Target, the DNA-binding protein H-NS from Alphaproteobacteria: MNLDKMNKAELLELQKKVGAAVKNYDDRIRAEAQNKLEAMAKEMGFSLADFTGGKKGKATSAAPKYVHPENPGKTWSGRGRQPQWFKDAIDSGKKPEDLAI

Starting antibody Fv, with VH and VL each numbered sequentially: VH: QVQLQESGPGLVKPSETLSLTCTVSGGSVSSHFWSWIRQPPGKGLEWIGYIYNDRRKNYNPSLKSRVTISVDTAKNQFSLNLNSVTAADTAVYYCARLAYIANLLGVWSIVLDVWGQGTPVTVSS VL: DIVMTQSPLSLPVTPGEPASMSCRSSQSLEDDDGNDKLDWYLQKPGQSPQLLIYLASSRFSGVSDRFSGSGSGTNFTLKISRVEAEDVGVYYCMQPLEIPITFGPGTKVDIK

Predicted structure:
């Protein structure tokens, strides 16, 4: 494949296809790893929750897109329900760009 | 591989301003949050503050009136200014990267994943 | 401010044996999603701190599986299954949940 001979439209379409393929690959590998770890724990008489102290997080596979103005440990991926801190910031006159990372 | 190196004077007179610079190698100063942390001799760690893209700054309230953290994108550096120093400001000063990383369950958290070597600063006449 | 405390402050250890240390916070470190924002750092003699554990129990890349973190809410434990000479140093817990970011006073681990 010779990228230098492709026009910009062809390059953009290729970038889109490669991006989708990478995302699907990462998601599949993560799921396989979790299944193997859960199976190993179950064989030994545990669940993965037993190793996290019995707490479960609301895991998302999406990286943080926004961060709380003051609390760096609070983030939002931009997917799902907006956190109250995000709504409050927007209502106070901030733009999403001001909270983005 | 990202590396951080502190630089600045090791001796500062009381009432003067302590100025330190952290040089970022192997990455962009614009891509992360960056933090300063200090450690007085024989004591624990104290967070000073952090900065993201020179527009998001949070400082430890105990130091906020004297502290400024800033970014120089052209030099790929971020810096610390601490005004009106006293002997209590004698410490080793670290710069560090604040990065968001995920665990195996896909939960994201912010961590101090890369630290500079630290630079000792003494405040004395 | 979230006050972090650690016990013991000094922990003499014998190589090959297990070690355990505690961290307590003045308020819950659990975020809105139920995740405990508690990290552990090791500062070896003459070195900068290095990350060991984040999210209370997740090992950072390259960290030996001899280290394990546990706990929730306000009470957390770091364990070393078999102490080695390179484990000597000061272990700090830290919370990044809210500003100011705060560290515990440290547990100093030394060989007996």
């Amino acid at each position: 494949m010779n990228l230098d001979k492709m026009n910009k439209a062809e390059l953009l379409e290729l970038q889109k296809k490669v991006g989708a393929a990478v995302k699907n690959y990462d998601d599949r590998i993560r799921a396989e790893a979790q299944n193997k770890l859960e199976a190993m724990a179950k064989e030994m008489g545990f669940s993965l929750a037993d190793f996290t102290g019995g707490k479960k997080g609301k895991a998302t596979s999406a990286a943080p897109k926004y961060v709380h103005p003051e609390n760096p440990g609070k983030t939002w991926s931009g997917r799902g329900r907006q956190p109250q801190w995000f709504k409050d910031a927007i209502d106070s006159g901030k733009k999403p760009e001001d909270l983005a990372i | 591989q990202v590396q951080l190196q502190e630089s600045g004077p090791g001796l500062v007179k009381p009432s003067e301003t302590l100025s330190l610079t952290c040089t970022v190698s192997g990455g962009s100063v614009s891509s992360h949050f960056w933090s300063w942390i200090r450690q007085p001799p024989g004591k624990g760690l104290e967070w000073i503050g952090y900065i993201y893209n020179d527009r998001r700054k949070n400082y430890n309230p105990s130091l906020k009136s004297r502290v400024t953290i800033s970014v120089d994108t052209a030099k790929n550096q971020f810096s610390l200014n601490l005004n009106s120093v006293t002997a209590a400001d004698t410490a080793v000063y670290y710069c560090a990267r604040l990065a968001y990383i995920a665990n195996l369950l896909g939960v994201w958290s912010i961590v101090l994943d890369v630290w500079g070597q630290g630079t000792p600063v003494t405040v004395s006449s | 401010d979230i006050v972090m405390t650690q016990s013991p402050l000094s922990l003499p250890v014998t190589p090959g044996e297990p070690a355990s240390m505690s961290c307590r916070s003045s308020q819950s470190l659990e975020d809105d999603d139920g995740n405990d924002k508690l990290d552990w750092y090791l500062q070896k003699p003459g070195q900068s701190p290095q990350l060991l554990i984040y999210l209370a129990s997740s090992r950072f890349s390259g960290v030996s599986d001899r280290f394990s973190g546990s706990g929730s809410g306000t009470n957390f434990t770091l364990k070393i299954s078999r102490v080695e000479a390179e484990d000597v140093g000061v272990y700090y817990c830290m919370q990044p949940l809210e500003i100011p970011i705060t560290f515990g006073p440290g547990t100093k681990v030394d060989i007996k």

Nothing here was measured in a lab: every structure and outcome is a computed prediction.

## Trial 1: VH 33 and 56

The mutations are VH F33→M/R56→G. F33, in CDR-H1, rests against target V67 and I101. R56, in CDR-H2, hydrogen-bonds to the target backbone at D98, L99 and A100 and leans on L99.

The resulting binder is predicted to be about as tight as the starting design, which is kept. The pose shifts, M33 lies against target V67 and P72, and G56 only grazes P69. New contacts from VH Y50 and Y52 may offset the lost arginine bonds.

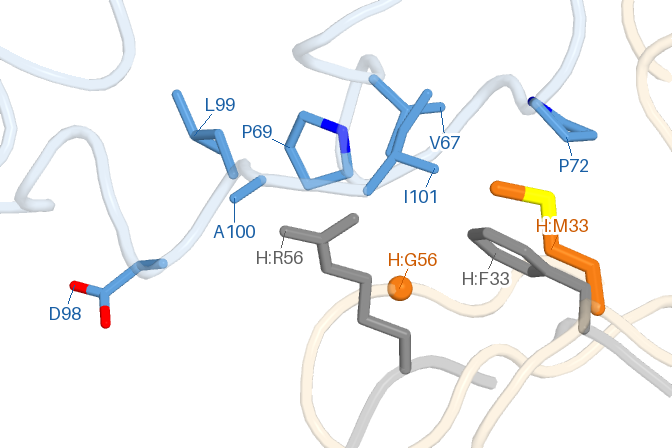
VH F33→M/R56→G near target V67, P69, P72 and D98 to I101, with old side chains gray, new ones orange and target residues blue. Dashes in these pictures mark polar contacts in a single prediction; a bond that most other predictions lack is treated as absent in the text.

## Trial 2: VL 33

VL D33→A removes a CDR-L1 carboxylate that only brushes target K56.

In the modelled complex, this variant binds about as favorably as the starting design, which stays. A33 skims target K56 to K58, so the acid probably contributes little despite the nearby lysines.

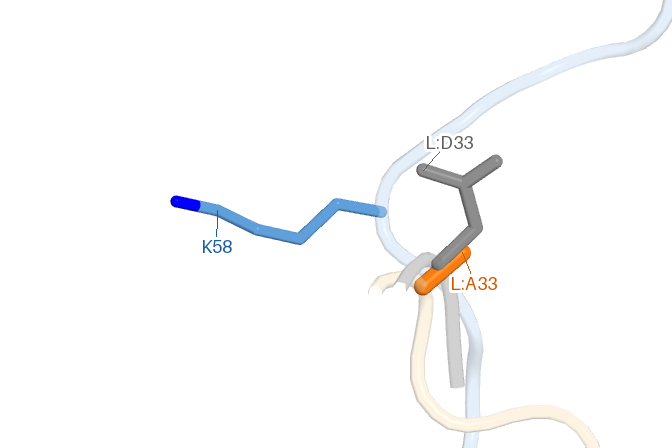
VL D33→A beside target K58.

## Trial 3: VH 100 and 106

VH Y100→L/G106→P alters CDR-H3. Y100 nestles against target P64, T75 and I101 and hydrogen-bonds to the P72 backbone, while G106 grazes A59 and T60.

As a result, predicted affinity decreases, and the pair is dropped. No reliable pose emerges. Leucine lacks tyrosine's ring and hydroxyl, and proline restricts the loop, so either could be responsible.

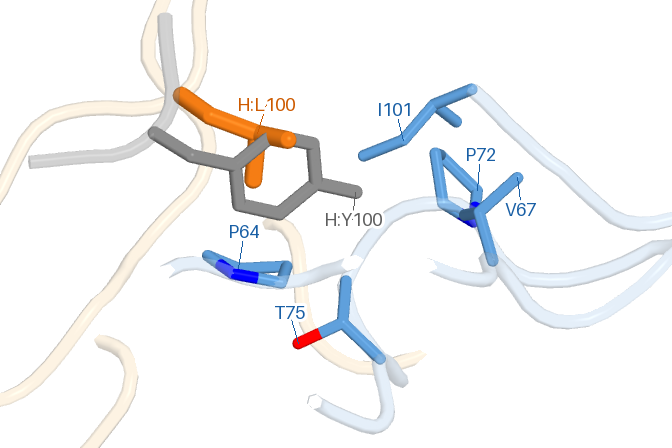
VH Y100→L with target P64, V67, P72, T75 and I101.

## Trial 4: VH 108 and 110

VH W108→Y/I110→Y also changes CDR-H3. W108 lies along target A62, A63 and P64 and hydrogen-bonds to the A62 backbone. I110 touches target P72.

The binder bearing both is expected to engage less tightly than the starting design and is set aside. Its placement is uncertain. Tyrosine may cover too little at 108 or crowd the target at 110.

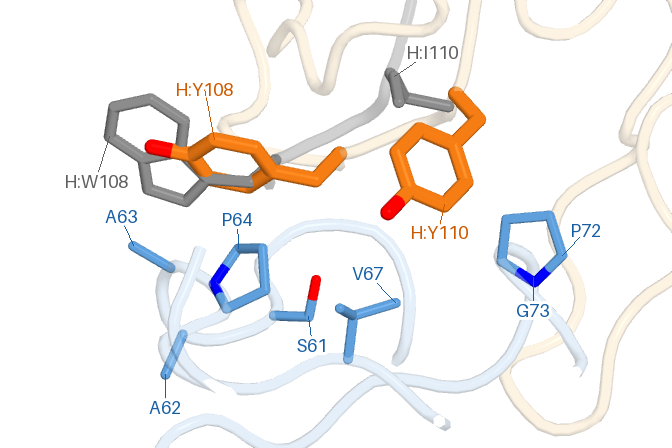
VH W108→Y/I110→Y near target S61 to P64, V67, P72 and G73.

## Trial 5: VL 35, 96 and 98

The mutations are VL N35→H/P96→M/E98→H. N35, in CDR-L1, has no lasting target contact. In CDR-L3, P96 skims target G73 and E98 skims N71.

This binder is predicted to be about as tight as the starting design, so nothing carries forward. All three new side chains make only glancing contact, which suggests peripheral positions.

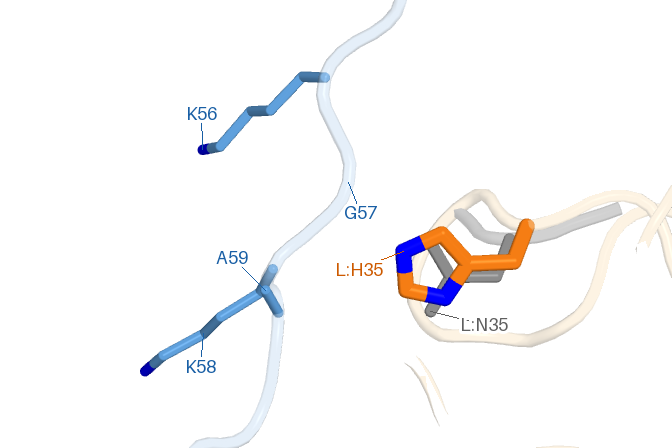
VL N35→H beside target K56 to A59.

## Trial 6: VH 100

VH Y100→W enlarges the ring that sits among target P64, T75 and I101 and bonds to the P72 backbone.

In the modelled complex, the variant binds less favorably than the starting design and is discarded. It finds no dependable pose. Since leucine also accompanied a loss, the site may need tyrosine's particular shape and hydrogen bonding.

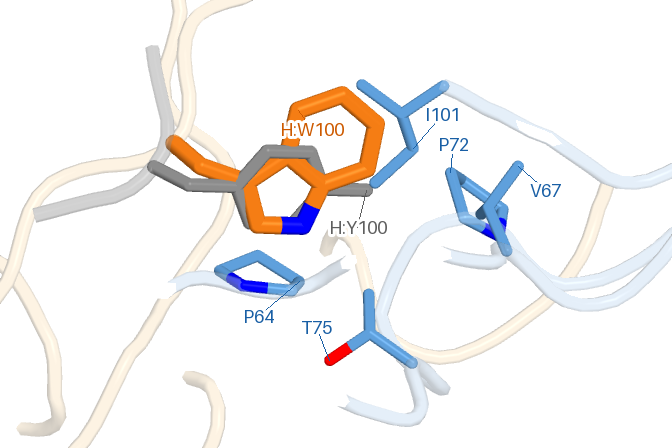
VH Y100→W with target P64, V67, P72, T75 and I101.

## Trial 7: VH 56

VH R56→F replaces the arginine that touches target L99 and bonds to the backbone from D98 to A100.

Predicted affinity increases greatly, making this the best design so far. F56 settles against target V67, P69, L99 and I101, and neighboring VH R55 gains a hydrogen bond to the A100 backbone. The ring probably buries a hydrophobic patch that arginine covers poorly and glycine leaves bare.

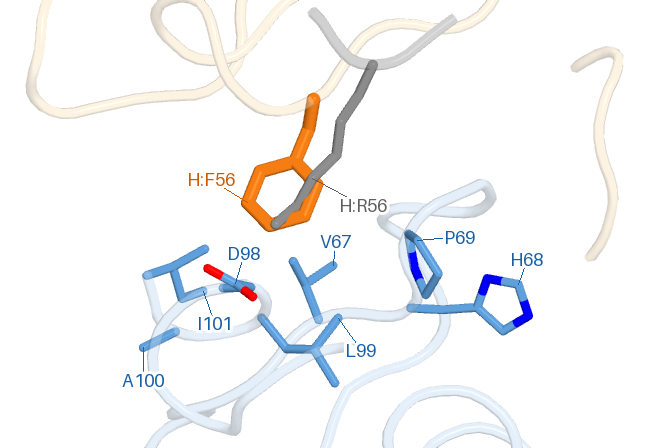
VH R56→F among target V67 to P69 and D98 to I101.

## Trial 8: VH 52 and 58

VH Y52→N/N58→D changes CDR-H2. Y52 rests on target I101, and N58 hydrogen-bonds to the backbone of target E70.

This binder is expected to engage far less tightly than the best design so far and is dropped. N52 loses steady contact, D58 merely brushes E70, and VH F33 and F56 both come off target I101. Losing the ring may loosen the hydrophobic cluster, while aspartate lacks asparagine's donor group and brings negative charge near a glutamate.

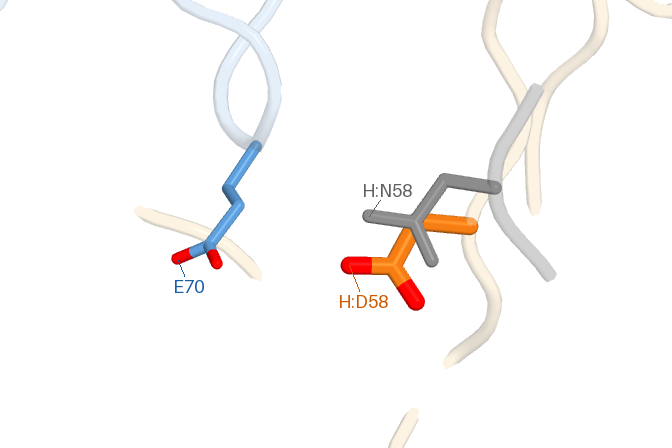
VH N58→D beside target E70.

## Trial 9: VH 52, VL 34 and 96

VH Y52→L comes with VL G34→R/P96→Q. Y52 contacts target I101, G34 has no steady partner, and P96 skims target N71 and G73.

The result is predicted to be a looser binder than the best design so far and is not kept. L52 hardly reaches I101, VH F33 loses target V67, and both VL replacements only graze the target. As with asparagine, the missing ring at 52 is a plausible cause, though neither trial isolates it.

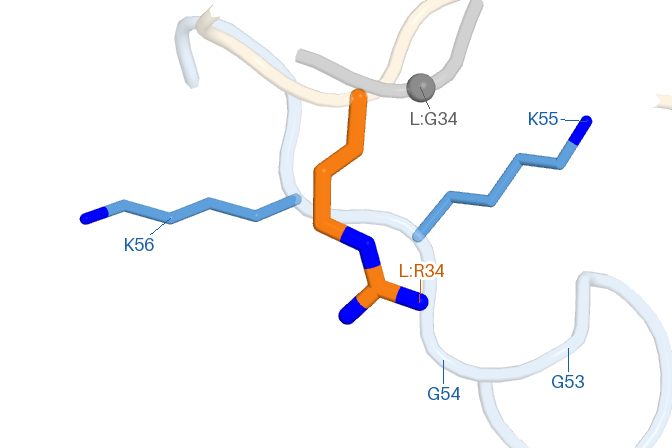
VL G34→R near target G53 to K56.

## Trial 10: VH 55 and VL 101

VH R55→K is paired with VL I101→W. R55 hydrogen-bonds to the target backbone at E97 and A100. VL I101, in CDR-L3, makes no lasting contact.

In the modelled complex, the variant binds more favorably and becomes the best design so far. K55 keeps the backbone bonds and adds contact with target D98, while W101 reaches target P72. Aromatic rings pack well against proline, but either mutation could supply the gain.

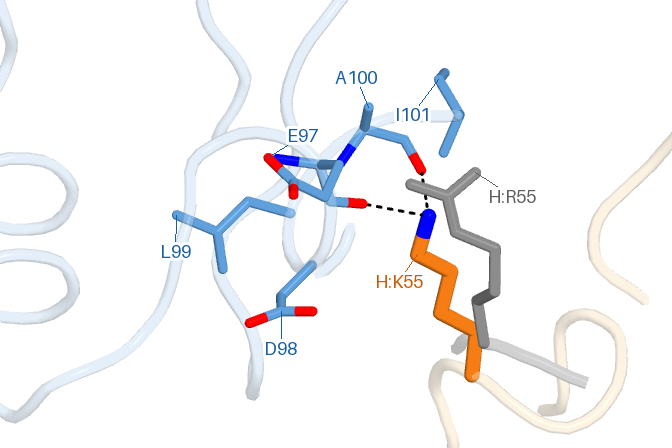
VH R55→K beside target E97 to I101.

## Trial 11: VH 100 and 107

The mutations are VH Y100→F/V107→N. Y100 touches target P64, P72, T75 and I101 and bonds to the P72 backbone. V107 has no steady contact.

Predicted affinity decreases, and the pair is dropped. F100 retains the packing and adds target V67 but loses the hydrogen bond, while N107 brushes target A59 and T60. The hydroxyl probably matters, although N107 may share the cost.

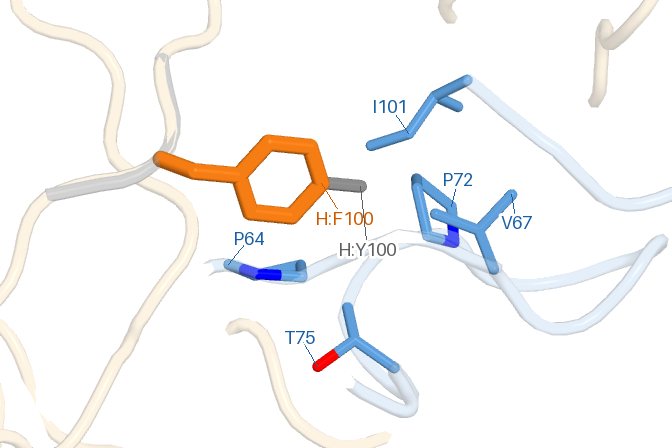
VH Y100→F with target P64, V67, P72, T75 and I101, the old binder laid onto the new pose.

## Trial 12: VH 33 and 50

In VH F33→Y/Y50→L, the old F33 spans target V67, P72 and I101. Y50, in CDR-H2, rests on P72 and hydrogen-bonds to the E70 backbone.

This binder is expected to engage less tightly than the best design so far and is set aside. Both new residues hold only P72. A hydroxyl at 33 may suit the nonpolar surface poorly, and leucine cannot replace Y50's hydrogen bond.

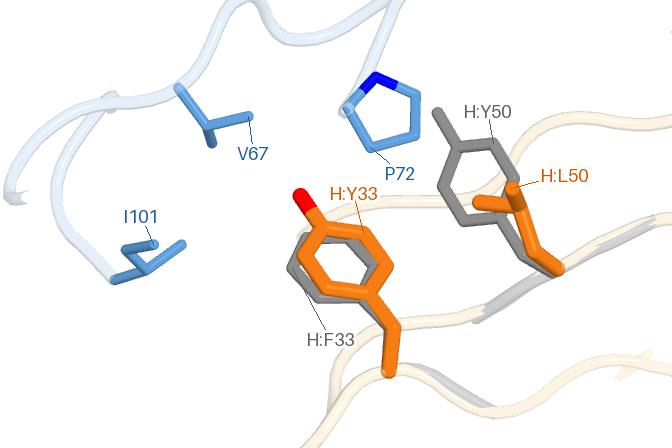
VH F33→Y/Y50→L with target V67, P72 and I101, the old binder laid onto the new pose.

## Trial 13: VH 53 and 110, VL 37

VH N53→G/I110→L comes with VL K37→R. N53, in CDR-H2, has no steady contact, I110 touches target P72, and K37, in CDR-L1, skims target G73.

The resulting binder is predicted to be tighter and becomes the best design so far. Each replacement makes much the same contacts as before. The pose shifts, and VH F33, Y50 and K55 lose their links to target I101, E70 and D98, respectively. The contacts do not explain the gain.

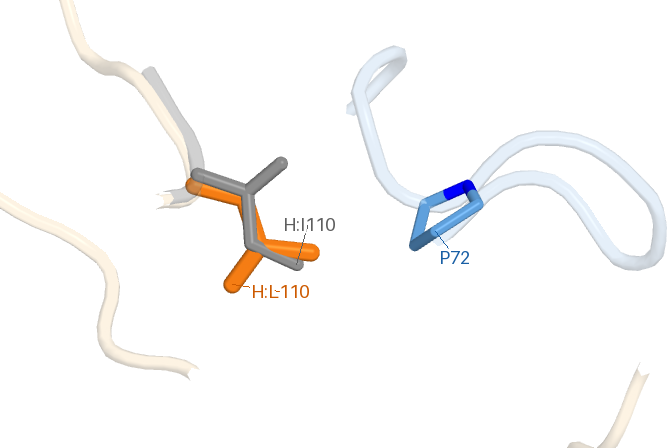
VH I110→L against target P72, the old binder laid onto the new pose.

## Trial 14: VH 100

VH Y100→H puts a smaller, more polar ring where tyrosine touches target P64, P72, T75 and I101 and bonds to the P72 backbone.

In the modelled complex, the variant binds less favorably than the best design so far and is discarded. H100 keeps the hydrogen bond but packs against only P64 and T75. Taken with the other substitutions, this suggests the site needs tyrosine's packing and hydrogen bond together.

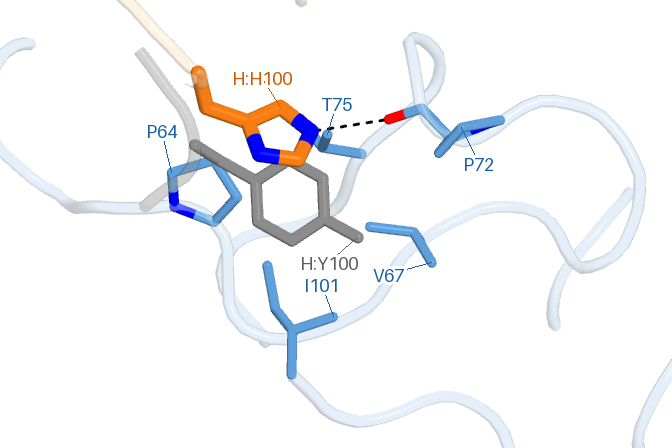
VH Y100→H with target P64, V67, P72, T75 and I101.

## Trial 15: VH 55 and 106, VL 37

VH K55→V/G106→Q comes with VL R37→L. K55 bonds to the target backbone at E97 and A100, G106 brushes target S61, and R37 brushes G73.

Predicted affinity decreases sharply, and the mutations are dropped. The pose shifts, V55 and L37 have no steady contact, and Q106 grazes target T60 and S61. Valine cannot make the bonds that lysine and arginine form at 55, a likely cost, though the other mutations may contribute.

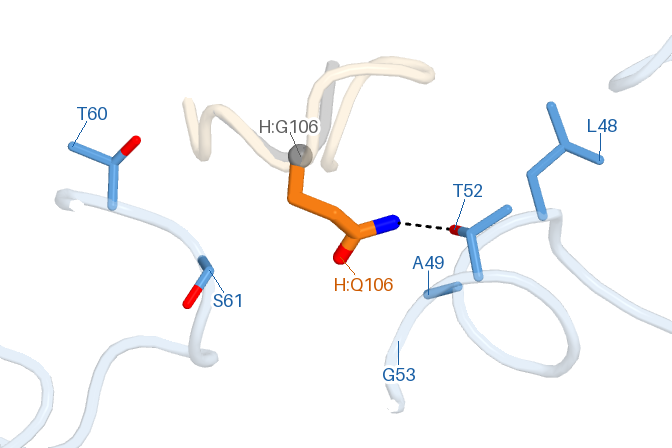
VH G106→Q near target T52, G53, T60 and S61, the old binder laid onto the new pose.

## The final design and what the target wants

The overall best, from trial 13, carries VH N53→G/R55→K/R56→F/I110→L and VL K37→R/I101→W. Its interface is confidently modelled, and its predicted binding is far stronger than at the start.

Final sequence: VH: QVQLQESGPGLVKPSETLSLTCTVSGGSVSSHFWSWIRQPPGKGLEWIGYIYGDKFKNYNPSLKSRVTISVDTAKNQFSLNLNSVTAADTAVYYCARLAYIANLLGVWSLVLDVWGQGTPVTVSS VL: DIVMTQSPLSLPVTPGEPASMSCRSSQSLEDDDGNDRLDWYLQKPGQSPQLLIYLASSRFSGVSDRFSGSGSGTNFTLKISRVEAEDVGVYYCMQPLEIPWTFGPGTKVDIK

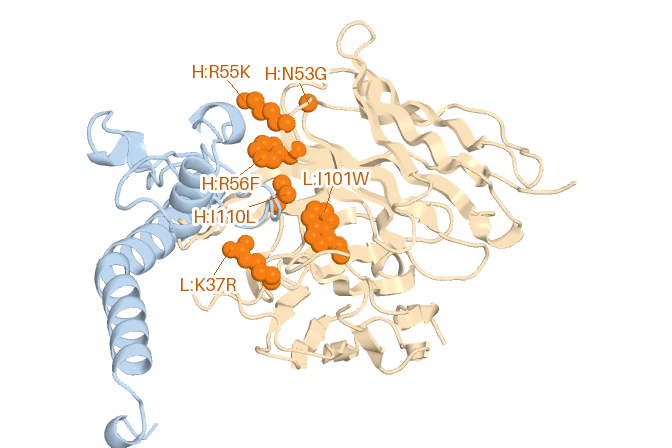
The final complex, with the target pale blue, the binder pale orange and side chains that differ from the start as orange spheres.

The predictions favor aromatic cover for the target's nonpolar patch, plus hydrogen bonds to its backbone. The clearest preferences are phenylalanine at VH 56, over target V67, P69 and L99, and tyrosine at VH 100, which combines packing with a bond to target P72.

With less direct evidence, they favor surrounding P72 with VH F33, Y50 and L110 and VL W101, keeping VH Y52 on target I101, and keeping VH W108 along target A62 to P64. VH 55 appears to need a long, positively charged donor for the backbone of target E97 and A100. At the edge, VL D32 forms a salt bridge with target K74, and VL L97 makes a backbone hydrogen bond to target N71.

The predictions argue against replacing VH Y100 and, from combined mutations only, against removing the ring at VH 52, putting an acid at VH 58 or shortening VH 55 to valine. Changes at glancing positions such as VL 33, 35 and 98 offer little predicted benefit.